Q: What is the target, and how does the starting design sit on it?

A: The target is a 5'-deoxynucleotidase from Cyanidiaceae, possibly just one domain, and the binder is a 72-residue minibinder. All structures and outcomes here are computed, not measured.

Target: MNRELPASMVLDFFRLIAQLKGLRRTGWLRSNVSNPESVASHSYSVALLTLLLSDFDLHAVKLALVHDLAESLTGDISPKCGVSPQEKAALEDGAFRQIRDEVLGGTEIGHKLYALFREYEDAQTPAALLVRQIDKLDLILQAFTYEQSQTKLELTEFFAAAENIHSTSLRSVYEEVLRQRRR

Starting design: MSIKEIIRILLQLLPFFRRRRQRAQRAYDYFAKGGNPEEARRYLALAQLYQILAAIVLRLYFKFRRYDRRNR

The two are predicted to dock like this:
Amino acid sequence: MNRELPASMVLDFFRLIAQLKGLRRTGWLRSNVSNPESVASHSYSVALLTLLLSDFDLHAVKLALVHDLAESLTGDISPKCGVSPQEKAALEDGAFRQIRDEVLGGTEIGHKLYALFREYEDAQTPAALLVRQIDKLDLILQAFTYEQSQTKLELTEFFAAAENIHSTSLRSVYEEVLRQRRR
Amino acid sequence: MSIKEIIRILLQLLPFFRRRRQRAQRAYDYFAKGGNPEEARRYLALAQLYQILAAIVLRLYFKFRRYDRRNR
């Protein structure tokens, strides 16, 4: 095991992070949200919500931090691009393999990051299932926040993500949003 | 026309396309806030183009870095 990552590899990995920091989420852009959040800010939010709502399950937090990293290389692919769910999954998997093999040189760390991405995508473990629901909750919370801060927005479609939230504690957060929301 | 020179060019193109993306995103914000959805959609498309170009440049940069390492 290499105890010290090469500085050039760290810089190369940061180039992915910098891409995410500048990548605005396509859903907000298509809904005319002004100054919408980046994919990086979304990923931070999901990770922090996961820390809070998972009783400090650090493995789940790792899944949250990594879940959208492939978008640094694919962009935020939307359904309107004419890309099937299978094609999107393949593009993101190919992008993450490039991160593992080319950005991180096929190192143990690269393989660990790819394994986290696969666990999230495969959606079979309790941690992955939880983080995927928190991802949907984050979307709803963010939509509600935009509705409160920007007038003339039509964000009702994003609240449909609640169909994918089954955890009792996560649903109670969603129900509180509904209680505060004025429609 | 060396591989190292190609890598250097790609590293210059990356921030160039990122700056263009940011300019288009600011124009999007201006027209979205002003209630001009036709212009906002135009600048959204432009920002998406520059995002694609930046991502392509980044993918190529990593490919040529790998090739350069293999060939010393």

The binder's first helix runs past target Gln19, Gly22 and Arg24 toward the loop from Asn32 to Asn35. Its second helix covers target Leu16, Leu73 and Val103 and meets the charged Asp12, Arg15 and Glu102. Each variant is compared with the parent sequence, the best design up to that point.

Q: What do p.Gln25Leu in the first helix and p.Ala55Tyr in the second do?

A: Together they are predicted to diminish binding greatly, so neither is kept. Binder Gln25 hydrogen-bonds to the backbone of target Gly22, which a leucine side chain cannot do, and Ala55 lies against target Leu73, where tyrosine may be too bulky. The variant cannot be placed reliably, so both explanations are tentative.

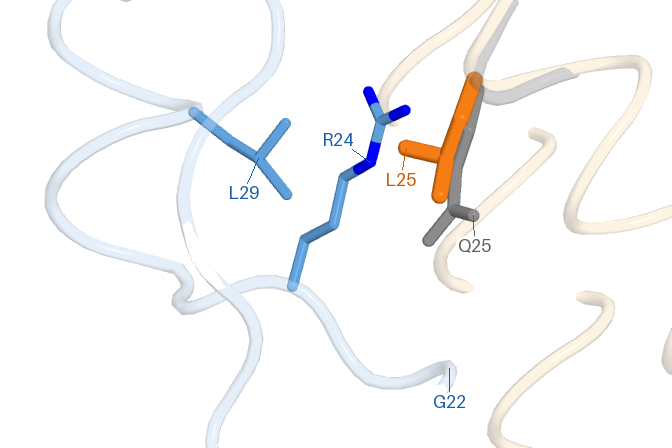
The p.Gln25Leu substitution, laid onto the parent's pose near target Gly22, Arg24 and Leu29, with the old side chain gray, the new one orange and target residues blue. Only one of the repeated predictions is pictured each time, with dashes for its possible hydrogen bonds; the discussion ignores those that don't recur across predictions.

Q: What about p.Lys63Arg, in the second helix?

A: Computed binding goes up, and this becomes the parent sequence. Arginine keeps the lysine's salt bridge to target Glu102, and its backbone now hydrogen-bonds to that residue too. Its broad guanidinium group may suit the carboxylate better, although the first helix loses some hydrogen bonding.

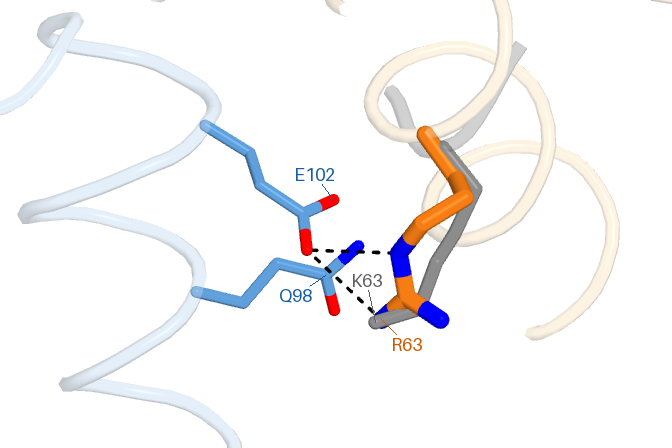
The p.Lys63Arg substitution with target Gln98 and Glu102.

Q: And p.Leu58Met with p.Phe62Lys, in the same helix?

A: This variant is expected to be a far weaker binder and is dropped. Binder Leu58 rests on target Arg15, Gln19 and Leu73, and Phe62 on target Asp12, Leu16 and Val103. Burying lysine's charge among hydrophobic side chains is plausibly costly, but no dependable pose emerges, and methionine may contribute.

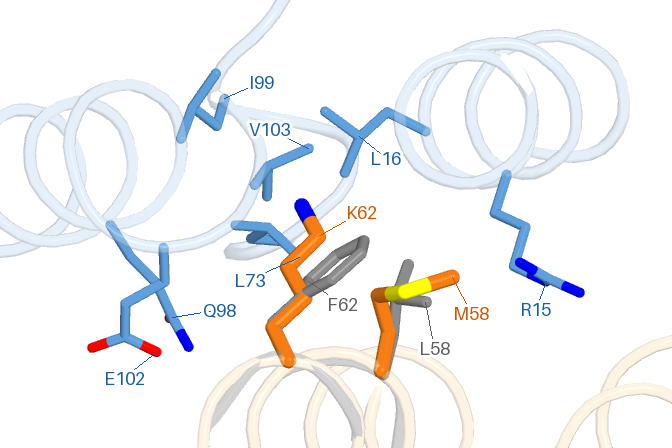
The p.Leu58Met and p.Phe62Lys substitutions, laid onto the parent's pose near target Arg15, Leu16, Leu73 and Val103.

Q: How does p.Gln25Leu fare alone?

A: It is predicted to diminish binding, so Gln25 stays. Leucine touches target Arg24 and Leu29 but loses the hydrogen bonds to target Gly22 and Arg24. Hydrophobic contact apparently does not repay that loss. The earlier, larger drop hints that Tyr55 added harm, though the parents differ.

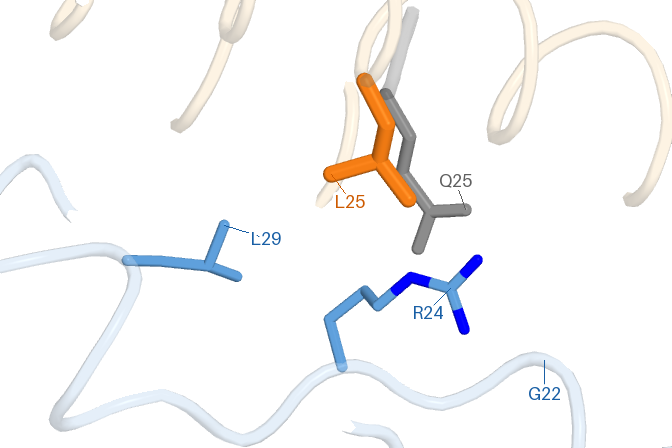
The p.Gln25Leu substitution with target Gly22, Arg24 and Leu29.

Q: What happens with p.Asp29Gly and p.Phe62Ile, one in each helix?

A: Computed binding falls steeply, and the parent stands. Binder Asp29 forms a salt bridge with target Arg24 and a hydrogen bond to the backbone of target Asn35. Glycine makes no lasting contact and tends to destabilize helices. Isoleucine at 62 keeps target Val103 but leaves Asp12 and Leu16 for Leu73, Gln98 and Glu102. Either change could be responsible.

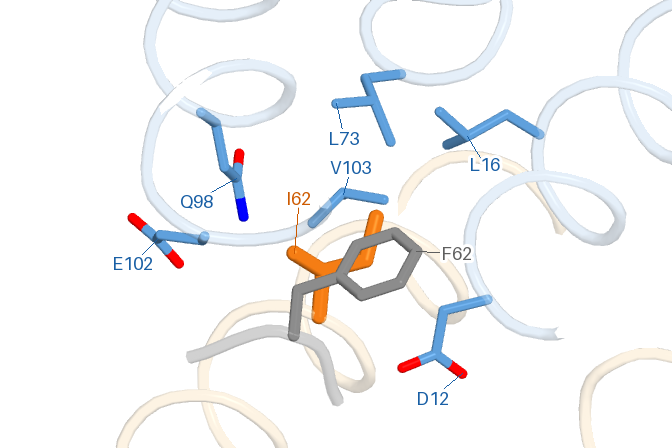
The p.Phe62Ile substitution with target Asp12, Leu16, Leu73 and Val103.

Q: What of p.Ala55Asn with p.Arg72Gln, at the binder's C-terminus?

A: The pair is predicted to boost binding, and both carry forward. Alanine only grazes the target, whereas asparagine hydrogen-bonds to target Gln19 and lies against Leu73. A small amide seems to fit this partly polar spot. Binder position 72 has no lasting contact either way, so Asn55 is the likelier cause, though it is not tested alone.

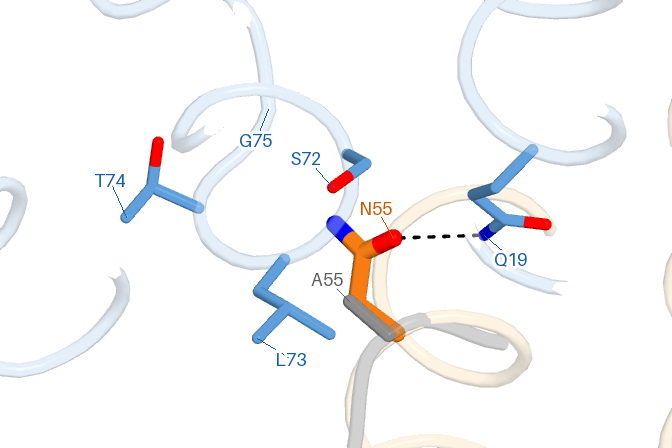
The p.Ala55Asn substitution with target Gln19, Ser72 and Leu73.

Q: How about p.Tyr28His in the first helix with p.Arg63Trp?

A: A much weaker binder is expected, and neither is adopted. Binder Tyr28 touches target Leu29 and Val33 and hydrogen-bonds to their backbones, while the shorter histidine holds only Leu29. Uncharged tryptophan forfeits the salt bridge to target Glu102 and merely brushes it. Both losses probably matter.

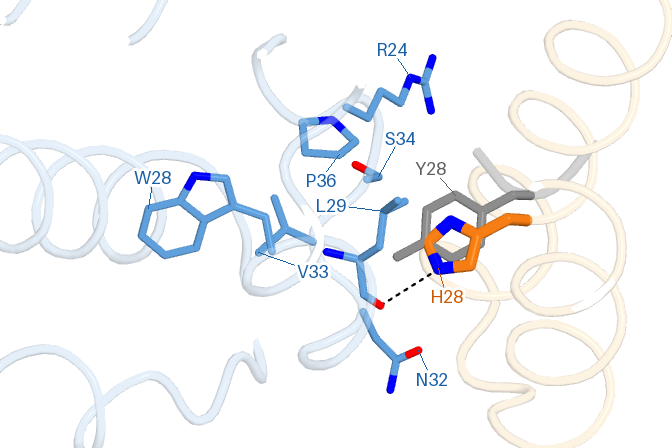
The p.Tyr28His substitution with target Leu29, Asn32 and Val33.

Q: And p.Arg18Asn in the first helix with p.Arg66Tyr in the second?

A: Computed binding rises, making this the parent sequence. Asn18 keeps the hydrogen bond to target Gln19 but gives up arginine's contacts with target Arg15 and Ala18. Tyr66 lies against target Glu102 without the former salt bridge, and binder Arg21 regains its hydrogen bond to target Gly22. The contacts do not readily explain the gain, though less positive charge near target Arg15 might help.

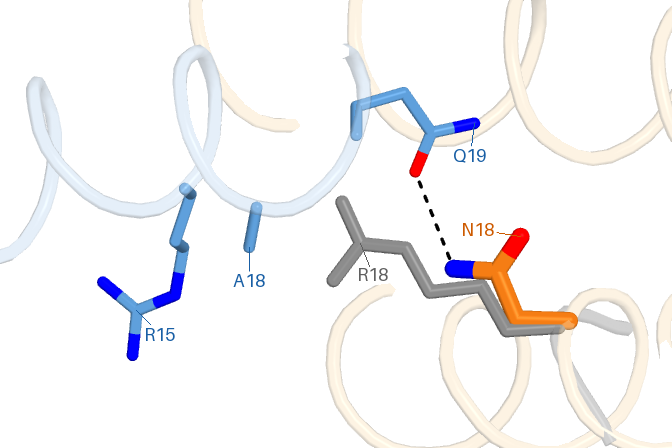
The p.Arg18Asn substitution with target Arg15, Ala18 and Gln19.

Q: What do the adjacent p.Tyr28Asp and p.Asp29Phe do?

A: They are predicted to diminish binding severely and are discarded. Asp28 loses tyrosine's hold on target Leu29, Asn32 and Val33. Phe29 touches target Ser34 but replaces neither the salt bridge to target Arg24 nor the hydrogen bonds to Ser34 and Asn35. An aromatic ring and an acid remain, but apparently each in an unsuitable place.

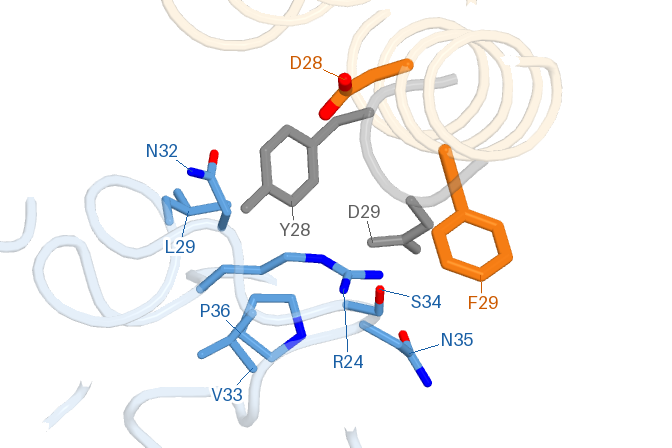
The p.Tyr28Asp and p.Asp29Phe substitutions with target Arg24, Leu29 and Asn32 to Pro36.

Q: What about p.Gln25Arg with p.Asp29Glu?

A: Computed binding drops sharply, so the parent is unchanged. Binder Arg25 loses the hydrogen bond to target Gly22 and brings a like charge close to target Arg24. Glu29 keeps aspartate's charge, yet loses its salt bridge and hydrogen bonds and only skims target Asn35 and Pro36. Repulsion and extra length may both hurt.

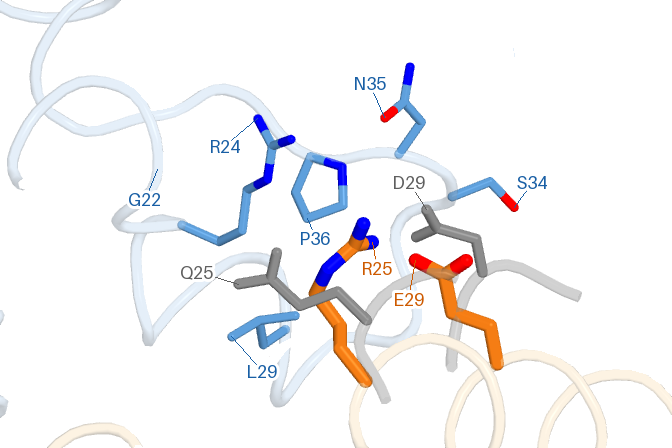
The p.Gln25Arg and p.Asp29Glu substitutions with target Gly22, Arg24, Asn35 and Pro36.

Q: And p.Leu44Val with p.Gln48Phe, early in the second helix?

A: Predicted binding is essentially unchanged, and the parent is retained. Valine touches target Leu29 as leucine does, and neither side chain at binder position 48 engages the target consistently. Both positions seem tolerant.

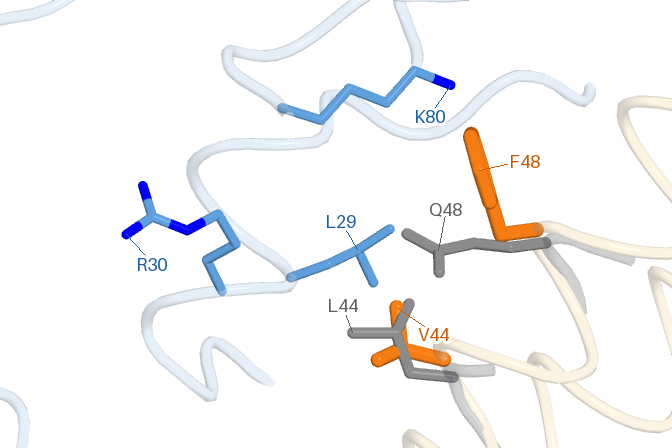
The p.Leu44Val and p.Gln48Phe substitutions with target Leu29, Arg30 and Lys80.

Q: How do p.Leu58Glu and p.Tyr66Glu fare?

A: The variant is expected to be a weaker binder and is set aside. Glu58 still touches target Gln19 and Leu73, and Glu66 still touches target Glu102, but binder Asn55 loses its hydrogen bond to target Gln19. A carboxylate beside a leucine, or beside another acid, is probably unfavorable even when contact persists.

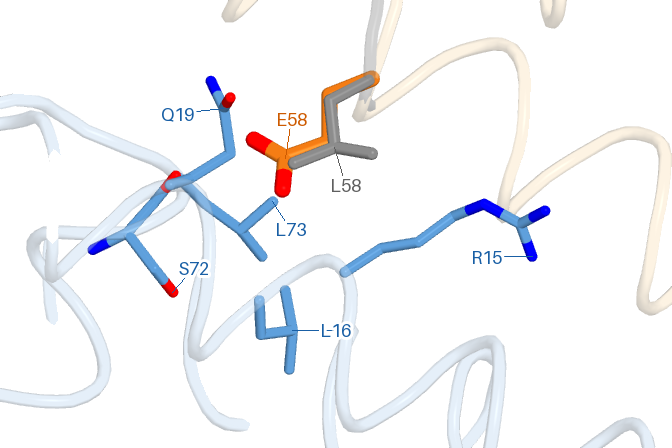
The p.Leu58Glu substitution with target Arg15, Gln19 and Leu73.

Q: What follows from p.Arg21Ser and p.Gln25Ser, in the first helix?

A: Computed binding holds about level, and they are not carried forward. Both positions lose their hydrogen bonds to target Gly22, and Ser21 has no lasting contact, but Ser25 hydrogen-bonds to target Arg24. That may compensate, suggesting that position 25 suits a neutral polar side chain, not only glutamine.

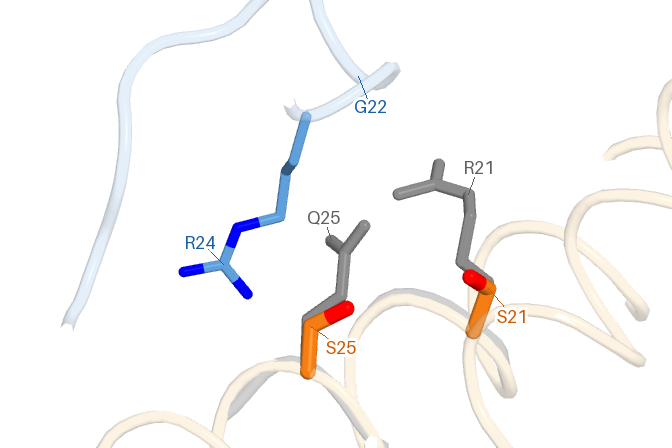
The p.Arg21Ser and p.Gln25Ser substitutions with target Gly22 and Arg24.

Q: What about p.Asp29Asn with p.Ala32Val, further along that helix?

A: There is no clear change in predicted binding, so the parent stays. Asn29 loses the salt bridge to target Arg24 but hydrogen-bonds to target Asn35, while binder Val32 touches target Asn32 as well as Ser34. Aspartate's size and hydrogen bonding may matter more than its charge, unless valine is masking a loss.

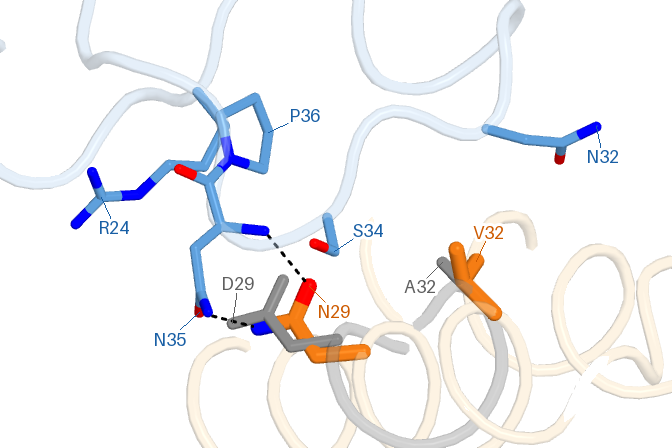
The p.Asp29Asn and p.Ala32Val substitutions with target Arg24, Asn32, Ser34 and Asn35.

Q: And p.Leu44Ala with p.Gln51Asn, in the second helix?

A: These are predicted to boost binding, and both are kept. The shorter side chains ease away from the target, Ala44 from Leu29 and Asn51 from Leu23. Meanwhile binder Tyr28 gains contact with target Pro36, binder Leu58 with target Arg15, and the backbone of binder Gln25 hydrogen-bonds to target Arg24. Trimming may let the helices settle better, but neither substitution can be credited alone.

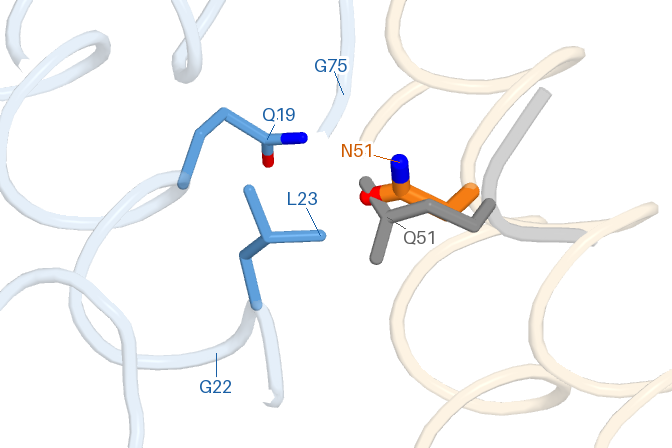
The p.Gln51Asn substitution with target Gln19, Leu23 and Gly75.

Q: Which design comes out best overall?

A: The one carrying p.Arg18Asn, p.Leu44Ala, p.Gln51Asn, p.Ala55Asn, p.Lys63Arg, p.Arg66Tyr and p.Arg72Gln. It is expected to be a far stronger binder than the starting design, and its interface is modelled with confidence.

Final design: MSIKEIIRILLQLLPFFNRRRQRAQRAYDYFAKGGNPEEARRYAALAQLYNILANIVLRLYFRFRYYDRRNQ

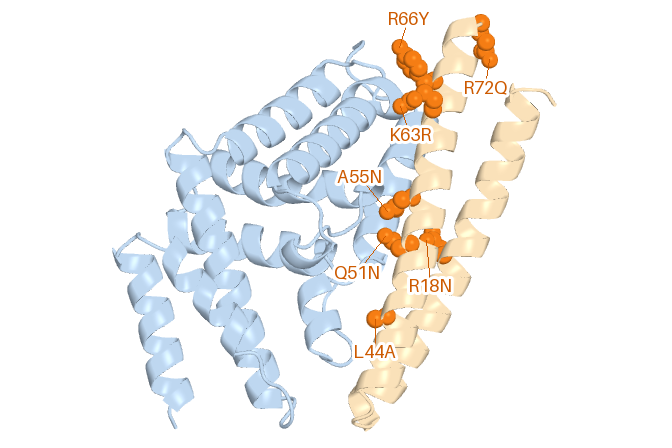
The final complex, with the target pale blue, the binder pale orange and side chains that differ from the start as orange spheres.

Q: What does this target want from a binder?

A: In the first helix, the predictions favor a neutral polar side chain at 25 near target Gly22 and Arg24, tyrosine at 28 reaching target Leu29 and Val33, and a short aspartate or asparagine at 29 facing target Asn35. In the second, they favor hydrophobic Leu58 and Phe62 over target Leu16, Leu73 and Val103, and arginine at 63 against target Glu102. Binder Tyr61 and Arg65 engage target Asp12 but are never varied.

Around these, the best design has asparagines at 18 and 55 bonding to target Gln19, smaller side chains at 44 and 51, and tyrosine at 66. The predictions argue against leucine or arginine at 25, shorter residues at 28, glycine or longer residues at 29, bulk at 55, charge at 58 or 62, and tryptophan at 63 or glutamate at 66. Most of this rests on paired substitutions, and only arginine at 63 and leucine at 25 are assessed alone.